Student: The target is a PadR family transcriptional regulator: MPTSDRTAQLRKGVLELAILAVLDRDECYSIEIIDRLGEHPALTATPGTVYPLLARLDKAEKVATRWAEAPGGPPRKYYRLTDEGRAALAEGSTAWTALSGAMHHILHLEGTE

The starting binder is this nanobody: EVQLVESGGGLVQPGGSLTLSCAASGFTFSTAPLAWYRQAPGKKRELVAGIYEGDETLYMDSVKGRFTISRDNAKNSVYLQMNSLRAEDTAVYYCARLRYEEGSSYATDFSWGQGTLVTVSS

Backbone model:
Amino acid sequence: MPTSDRTAQLRKGVLELAILAVLDRDECYSIEIIDRLGEHPALTATPGTVYPLLARLDKAEKVATRWAEAPGGPPRKYYRLTDEGRAALAEGSTAWTALSGAMHHILHLEGTE
Amino acid sequence: EVQLVESGGGLVQPGGSLTLSCAASGFTFSTAPLAWYRQAPGKKRELVAGIYEGDETLYMDSVKGRFTISRDNAKNSVYLQMNSLRAEDTAVYYCARLRYEEGSSYATDFSWGQGTLVTVSS
């Protein structure tokens, strides 16, 4: 498999947590979320990946929406964390810390003798 | 098919009131973003008022405090109560259904009614 496919597989497992972290800073519309993720090349994602995750978070009540006027067009839908979303972020951050620590250890194999 | 039928337009004096109605069919009404737009002669169509998911409402600045949007899910109808009408409110008023793709922040499509004329003149 190409290297980009492997990165995409790894990224898929953490993008939901990353979206929650972006929204913890500020309420965002969907393209802003994509732009914020793209500040970190390993987290770069497309609308085809991010929009289904936002819809899932919304259905799970981890994010909420509100509507605001947009210049020259129909109103935009903005996303923000709910209390459930903040709890999911805290829980996910703890799980990530444990997982990432384990992976750093495992990938730094002692197999050099 | 989506159908939107406006009614209630007419001639009214400045300071008067009108209620516009829009009967809707062909889509799930209770959760749909619905709006009133208007178009004066020679001008672009502009948002007047909208009602969105959770019955959140938005109004253009010039109509705040004078106009009220509401919906009646039992009748599949959206209304625009217009009070303290001014000559500047003269326009064709359109009912619209807006579609937003799940997870997107942007409207992808509009469905429009045929419009109802409101004329405010002394």

Tutor: All structures and binding effects here are computed, not measured.

Student: Numbering sequentially along each chain, binder A107 in CDR3 rests against target P74. With A107W, would binding suffer?

Tutor: Yes, predicted binding suffers, so the start remains the running best. The mutant has no reliable pose; tryptophan may be too bulky here.

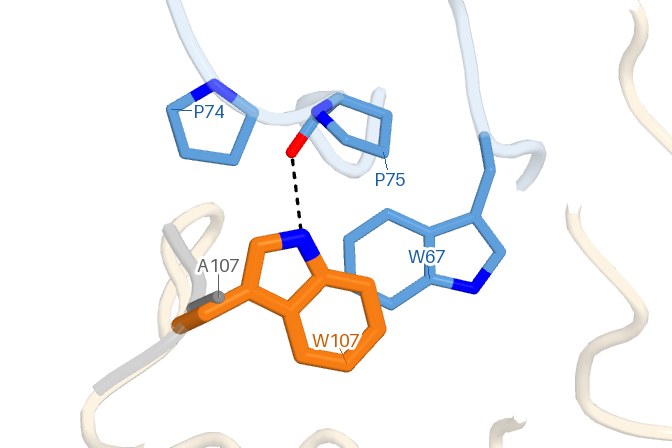
A107W near target W67, P74 and P75, with the old side chain gray, the new one orange and target residues blue. These views use one predicted model apiece and draw its polar contacts as dashes; only those that persist from model to model count as bonds in the text.

Student: Binder S105 in CDR3 touches target Y29 and K77 and hydrogen-bonds with S30 and K77. Is the S105E mutant a stronger binder?

Tutor: No, it's predicted to be weaker. Its placement is uncertain, but glutamate probably cannot fit serine's close hydrogen-bond network.

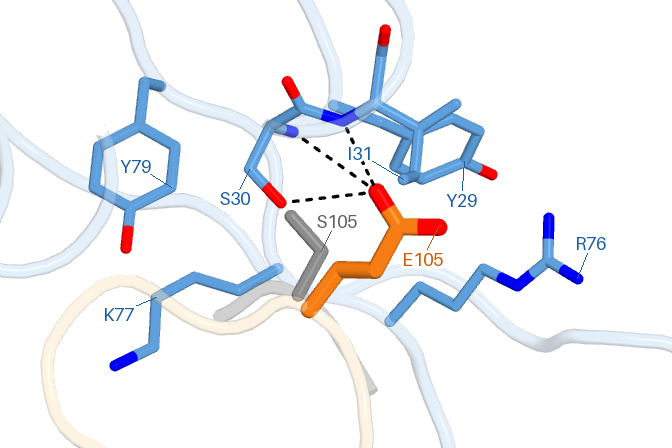
S105E near target Y29, S30 and K77.

Student: Binder Y106 lies against target Y29, I31 and R76. Should I expect Y106E to leave binding intact, or change it?

Tutor: Expect a change for the better; this becomes the running best. Glutamate gives up packing against target Y29 and I31 but forms a salt bridge with R76, while binder E102 gains contact with target A55. Pairing opposite charges likely explains the gain.

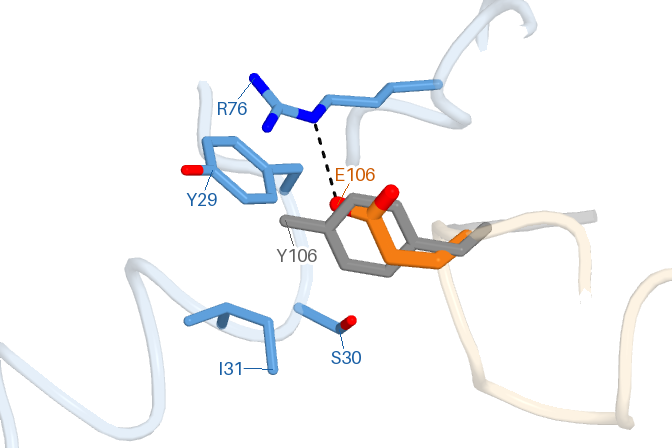
Y106E near target Y29, I31 and R76.

Student: Binder S104 touches Y51 on a target helix. Should I prioritize S104D?

Tutor: No particular reason; predicted binding is about the same, so serine stays. Aspartate still touches target Y51, suggesting that another short polar side chain fits.

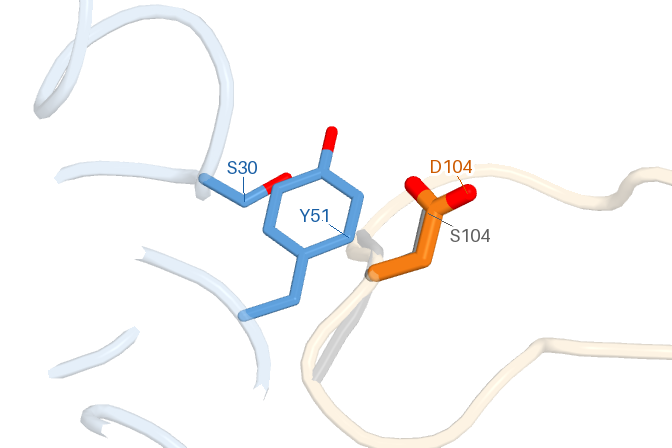
S104D near target S30 and Y51.

Student: Binder L58 in CDR2 contacts target A68, E69 and P75. Binder Y100 in CDR3 meets target W67 and hydrogen-bonds to P75's backbone. Does L58M with Y100D strengthen the hold?

Tutor: No, modelled binding gets far weaker, with no dependable pose. Losing tyrosine's ring and hydrogen bond is a plausible cause, but either replacement could contribute.

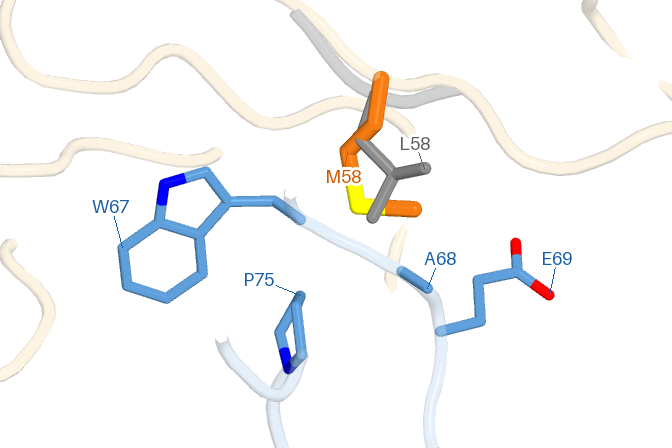
L58M, overlaid on the earlier design's pose, near target A68, E69 and P75.

Student: If S104L put leucine beside target Y51, would you call the result a stronger or weaker binder?

Tutor: Far weaker, by prediction. No clear binding arrangement emerges. Since aspartate is tolerated, leucine's greater bulk or lack of polarity may be the problem.

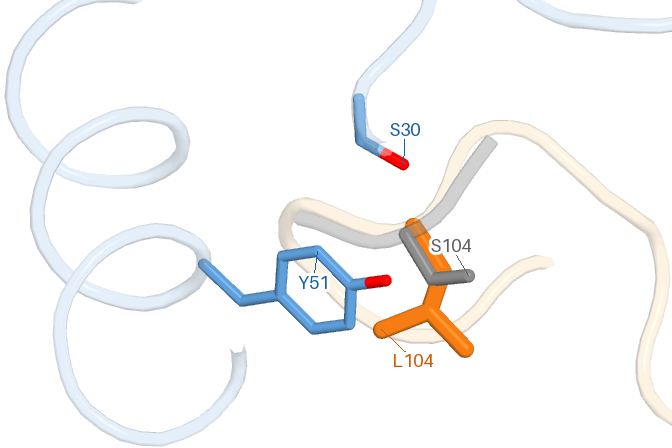
S104L near target S30 and Y51.

Student: In the running best, which carries Y106E, binder S105 still hydrogen-bonds with target S30 and K77. Would binding suffer from S105E here?

Tutor: Yes, predicted binding suffers greatly, and the pose is again unresolved. The target's nearby positive charges apparently cannot compensate for losing serine's fit.

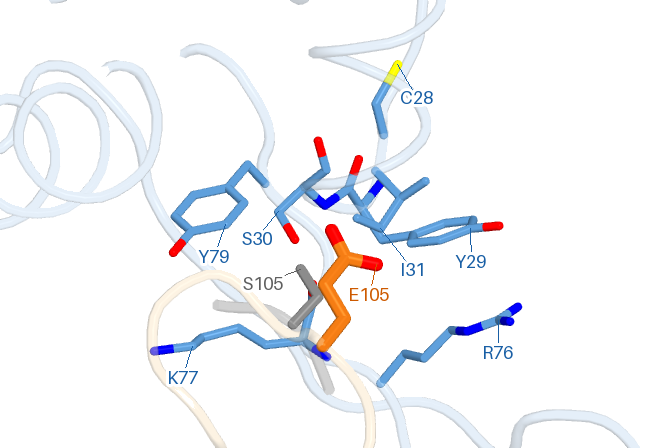
S105E, overlaid on the earlier design's pose, near target S30, R76 and K77.

Student: Binder E56 in CDR2 lies along target R66 and W67, hydrogen-bonding to W67's backbone, while binder A107 meets target P74. Is the mutant with E56Y and A107K stronger?

Tutor: No, it's computed to be much weaker, without a trustworthy pose. Tyrosine might break the hydrogen bond, or lysine might crowd target P74; their effects cannot be separated.

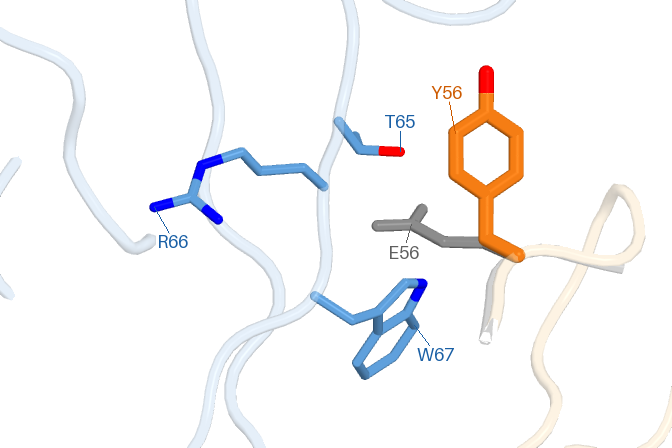
E56Y, overlaid on the earlier design's pose, near target T65, R66 and W67.

Student: Would L58N, replacing the leucine against target A68, E69 and P75, leave binding intact or change it?

Tutor: Change it for the worse, the prediction says. Asparagine only grazes those target residues and W67, suggesting that leucine's nonpolar packing matters.

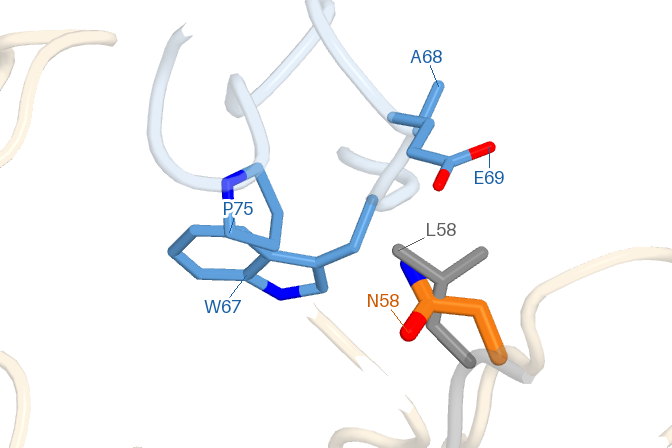
L58N near target W67, A68, E69 and P75.

Student: L58S with S105D replaces both that leucine and the serine bonded to target S30 and K77. Should I prioritize this pair?

Tutor: No, deprioritize it; predicted binding falls sharply. Its contacts are uncertain, though reduced packing and disrupted hydrogen bonds would both fit the earlier single replacements.

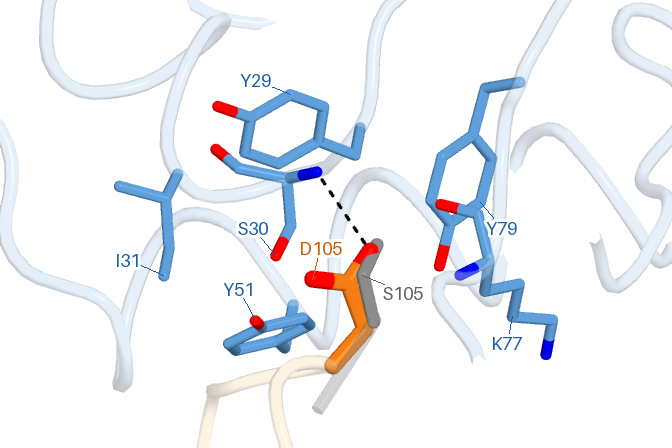
S105D near target Y29, S30 and K77.

Student: Binder Y52 in CDR2 sits against target W67 and P75. Does Y52F strengthen the hold?

Tutor: Yes, it strengthens predicted binding and joins Y106E in the running best. Phenylalanine keeps the same contacts, so they don't explain the gain directly. This nonpolar patch may prefer a ring without a hydroxyl. Binder E53 also no longer sits near the like charge of target D58, which could help.

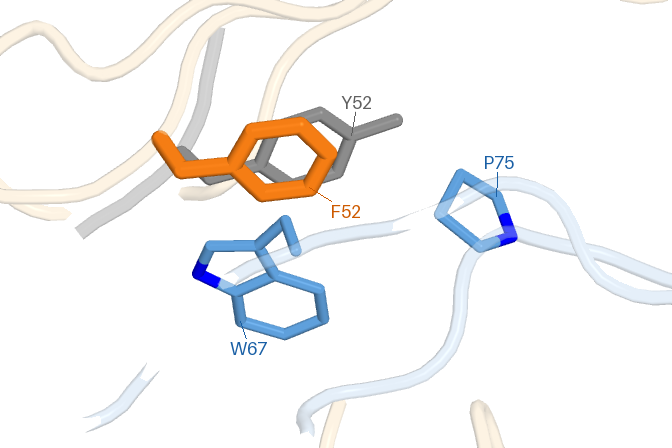
Y52F near target W67 and P75.

Student: If F52I replaced that ring against target W67 and P75, would the binder be stronger or weaker?

Tutor: Weaker, as modelled. Isoleucine still touches both, and binder E53 gains a salt bridge with target K77, but binder E56 and L58 lose contact with target R66 and E69, respectively. A flat ring probably fits better than a branched chain.

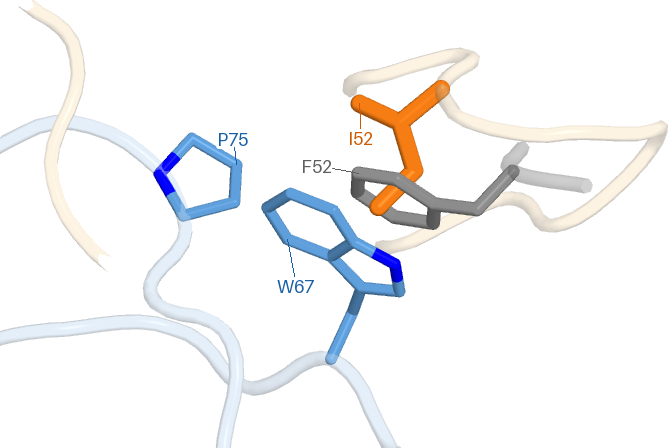
F52I near target W67 and P75.

Student: Binder E101 in CDR3 has no lasting target contact, and binder S104 touches target Y51. With E101P and S104G, would binding suffer?

Tutor: No, predicted binding actually improves, and both enter the running best. Proline now rests on target Y51, which glycine only brushes. Binder E53 gains a salt bridge with target K77; binder E106 loses packing against target R76 but keeps its salt bridge. Proline may stiffen the loop while glycine eases a turn, though neither can be credited alone.

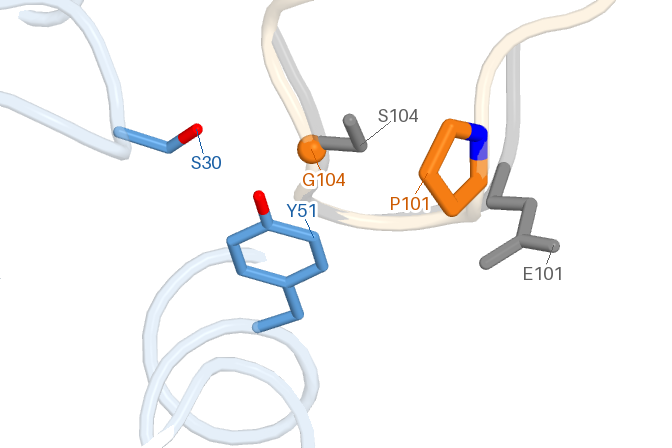
S104G and E101P near target S30 and Y51.

Student: The backbone of binder G103 hydrogen-bonds to target Y79. Is the G103M mutant a stronger binder?

Tutor: No, it's predicted to be weaker. Methionine keeps that bond and adds packing against target Y51, L54 and A55, while binder E102 loses target A55. The contacts don't readily explain the decline; perhaps the loop needs glycine's backbone freedom.

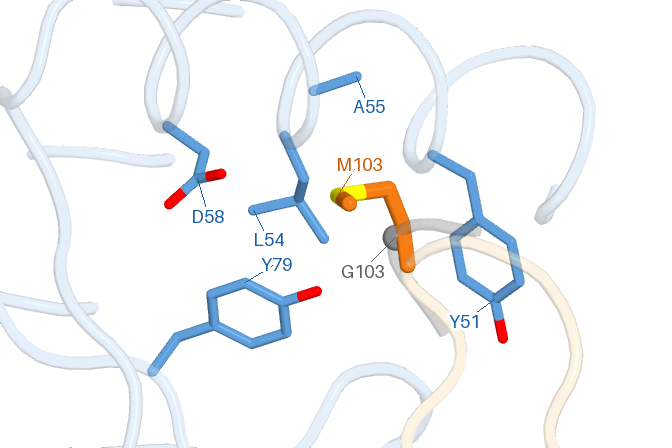
G103M near target Y51, L54, A55 and Y79.

Student: Binder Y100 now touches target W67 and P75, still bonding to P75's backbone, and binder G103 bonds to target Y79. Should I expect Y100F with G103P to leave binding intact?

Tutor: Expect a large change for the worse. Both hydrogen bonds disappear, consistent with phenylalanine lacking the hydroxyl and proline the backbone NH. Phenylalanine retains only target W67, and proline scarcely reaches target Y51. Binder L47, P101 and E102 also lose contacts, although S105 and E106 gain some. Either replacement could drive the loss.

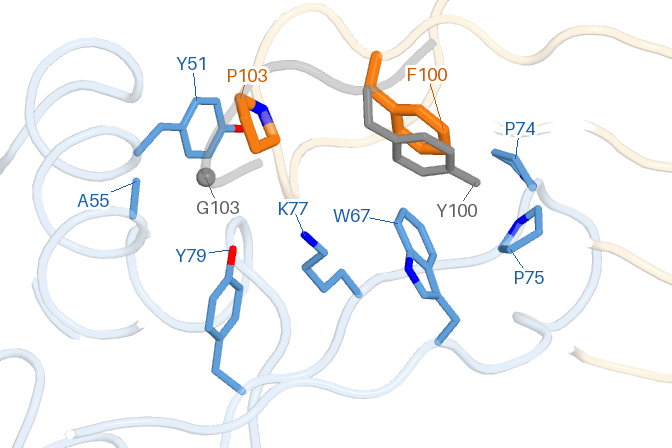
Y100F and G103P near target Y51, W67, P75 and Y79.

Student: Should I prioritize F52E, replacing the ring against target W67 and P75?

Tutor: No, deprioritize it; computed binding falls. Glutamate keeps target W67 but loses P75, and binder E53 loses its salt bridge with target K77. Binder P33, L58 and Y100 make new contacts with target W67, apparently too little to offset putting a charge on a nonpolar patch.

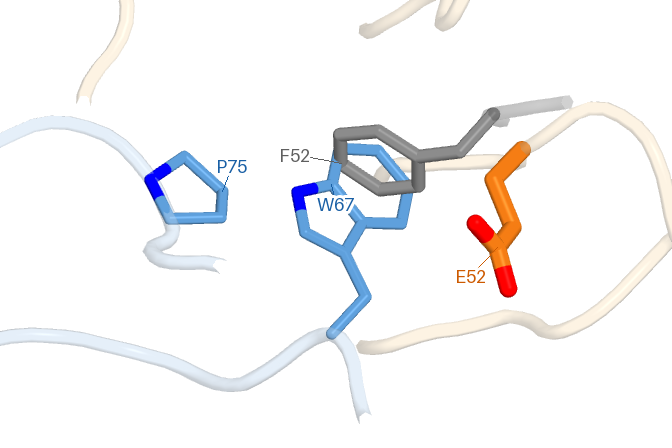
F52E near target W67 and P75.

Student: Binder S105 still nestles against target Y29, S30 and K77, hydrogen-bonding with S30 and K77. Does S105W strengthen the hold?

Tutor: No, predicted binding gets far weaker. Tryptophan contacts target W67, K77 and Y79 and hydrogen-bonds to Y79, but serine's network is gone. Binder L47 and Y100 lose packing against target P75, as binder P101 does against target Y51, suggesting that the large ring displaces the loop.

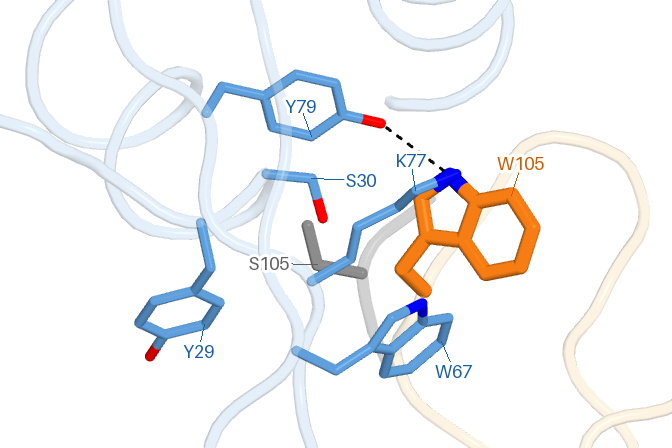
S105W near target S30, W67, K77 and Y79.

Student: Which design is best overall?

Tutor: The mutant carrying Y52F, E101P, S104G and Y106E, which has a confidently modelled interface and is predicted to bind far better than the start: EVQLVESGGGLVQPGGSLTLSCAASGFTFSTAPLAWYRQAPGKKRELVAGIFEGDETLYMDSVKGRFTISRDNAKNSVYLQMNSLRAEDTAVYYCARLRYPEGGSEATDFSWGQGTLVTVSS

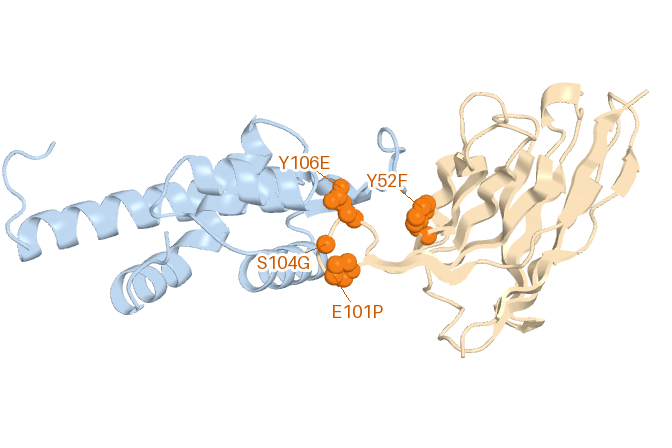
The final complex, with the target pale blue, the binder pale orange and side chains that differ from the start as orange spheres.

Student: What does this target want from a binder?

Tutor: Around target W67 and P75, the predictions favor nonpolar packing from the binder: phenylalanine at 52, leucine at 58, and Y100 with its added hydrogen bond. Binder E56 bonds to the target's backbone nearby, although it and Y100 are only replaced alongside other residues. Binder L47 and F110 cover target P75 and P74, respectively, but their importance is untested.

In the binder's CDR3, they favor small residues: G103 bonding to target Y79, S105 bonding to target S30 and K77, and A107 against target P74. They also favor binder P101 together with G104 beside target Y51, and glutamate at 106 opposite target R76.

They argue against bulk at binder positions 103, 104, 105 and 107, glutamate at 52 or 105, and a small polar residue at 58. Extra contacts from a larger side chain are not expected to help if they disturb the loop's fit.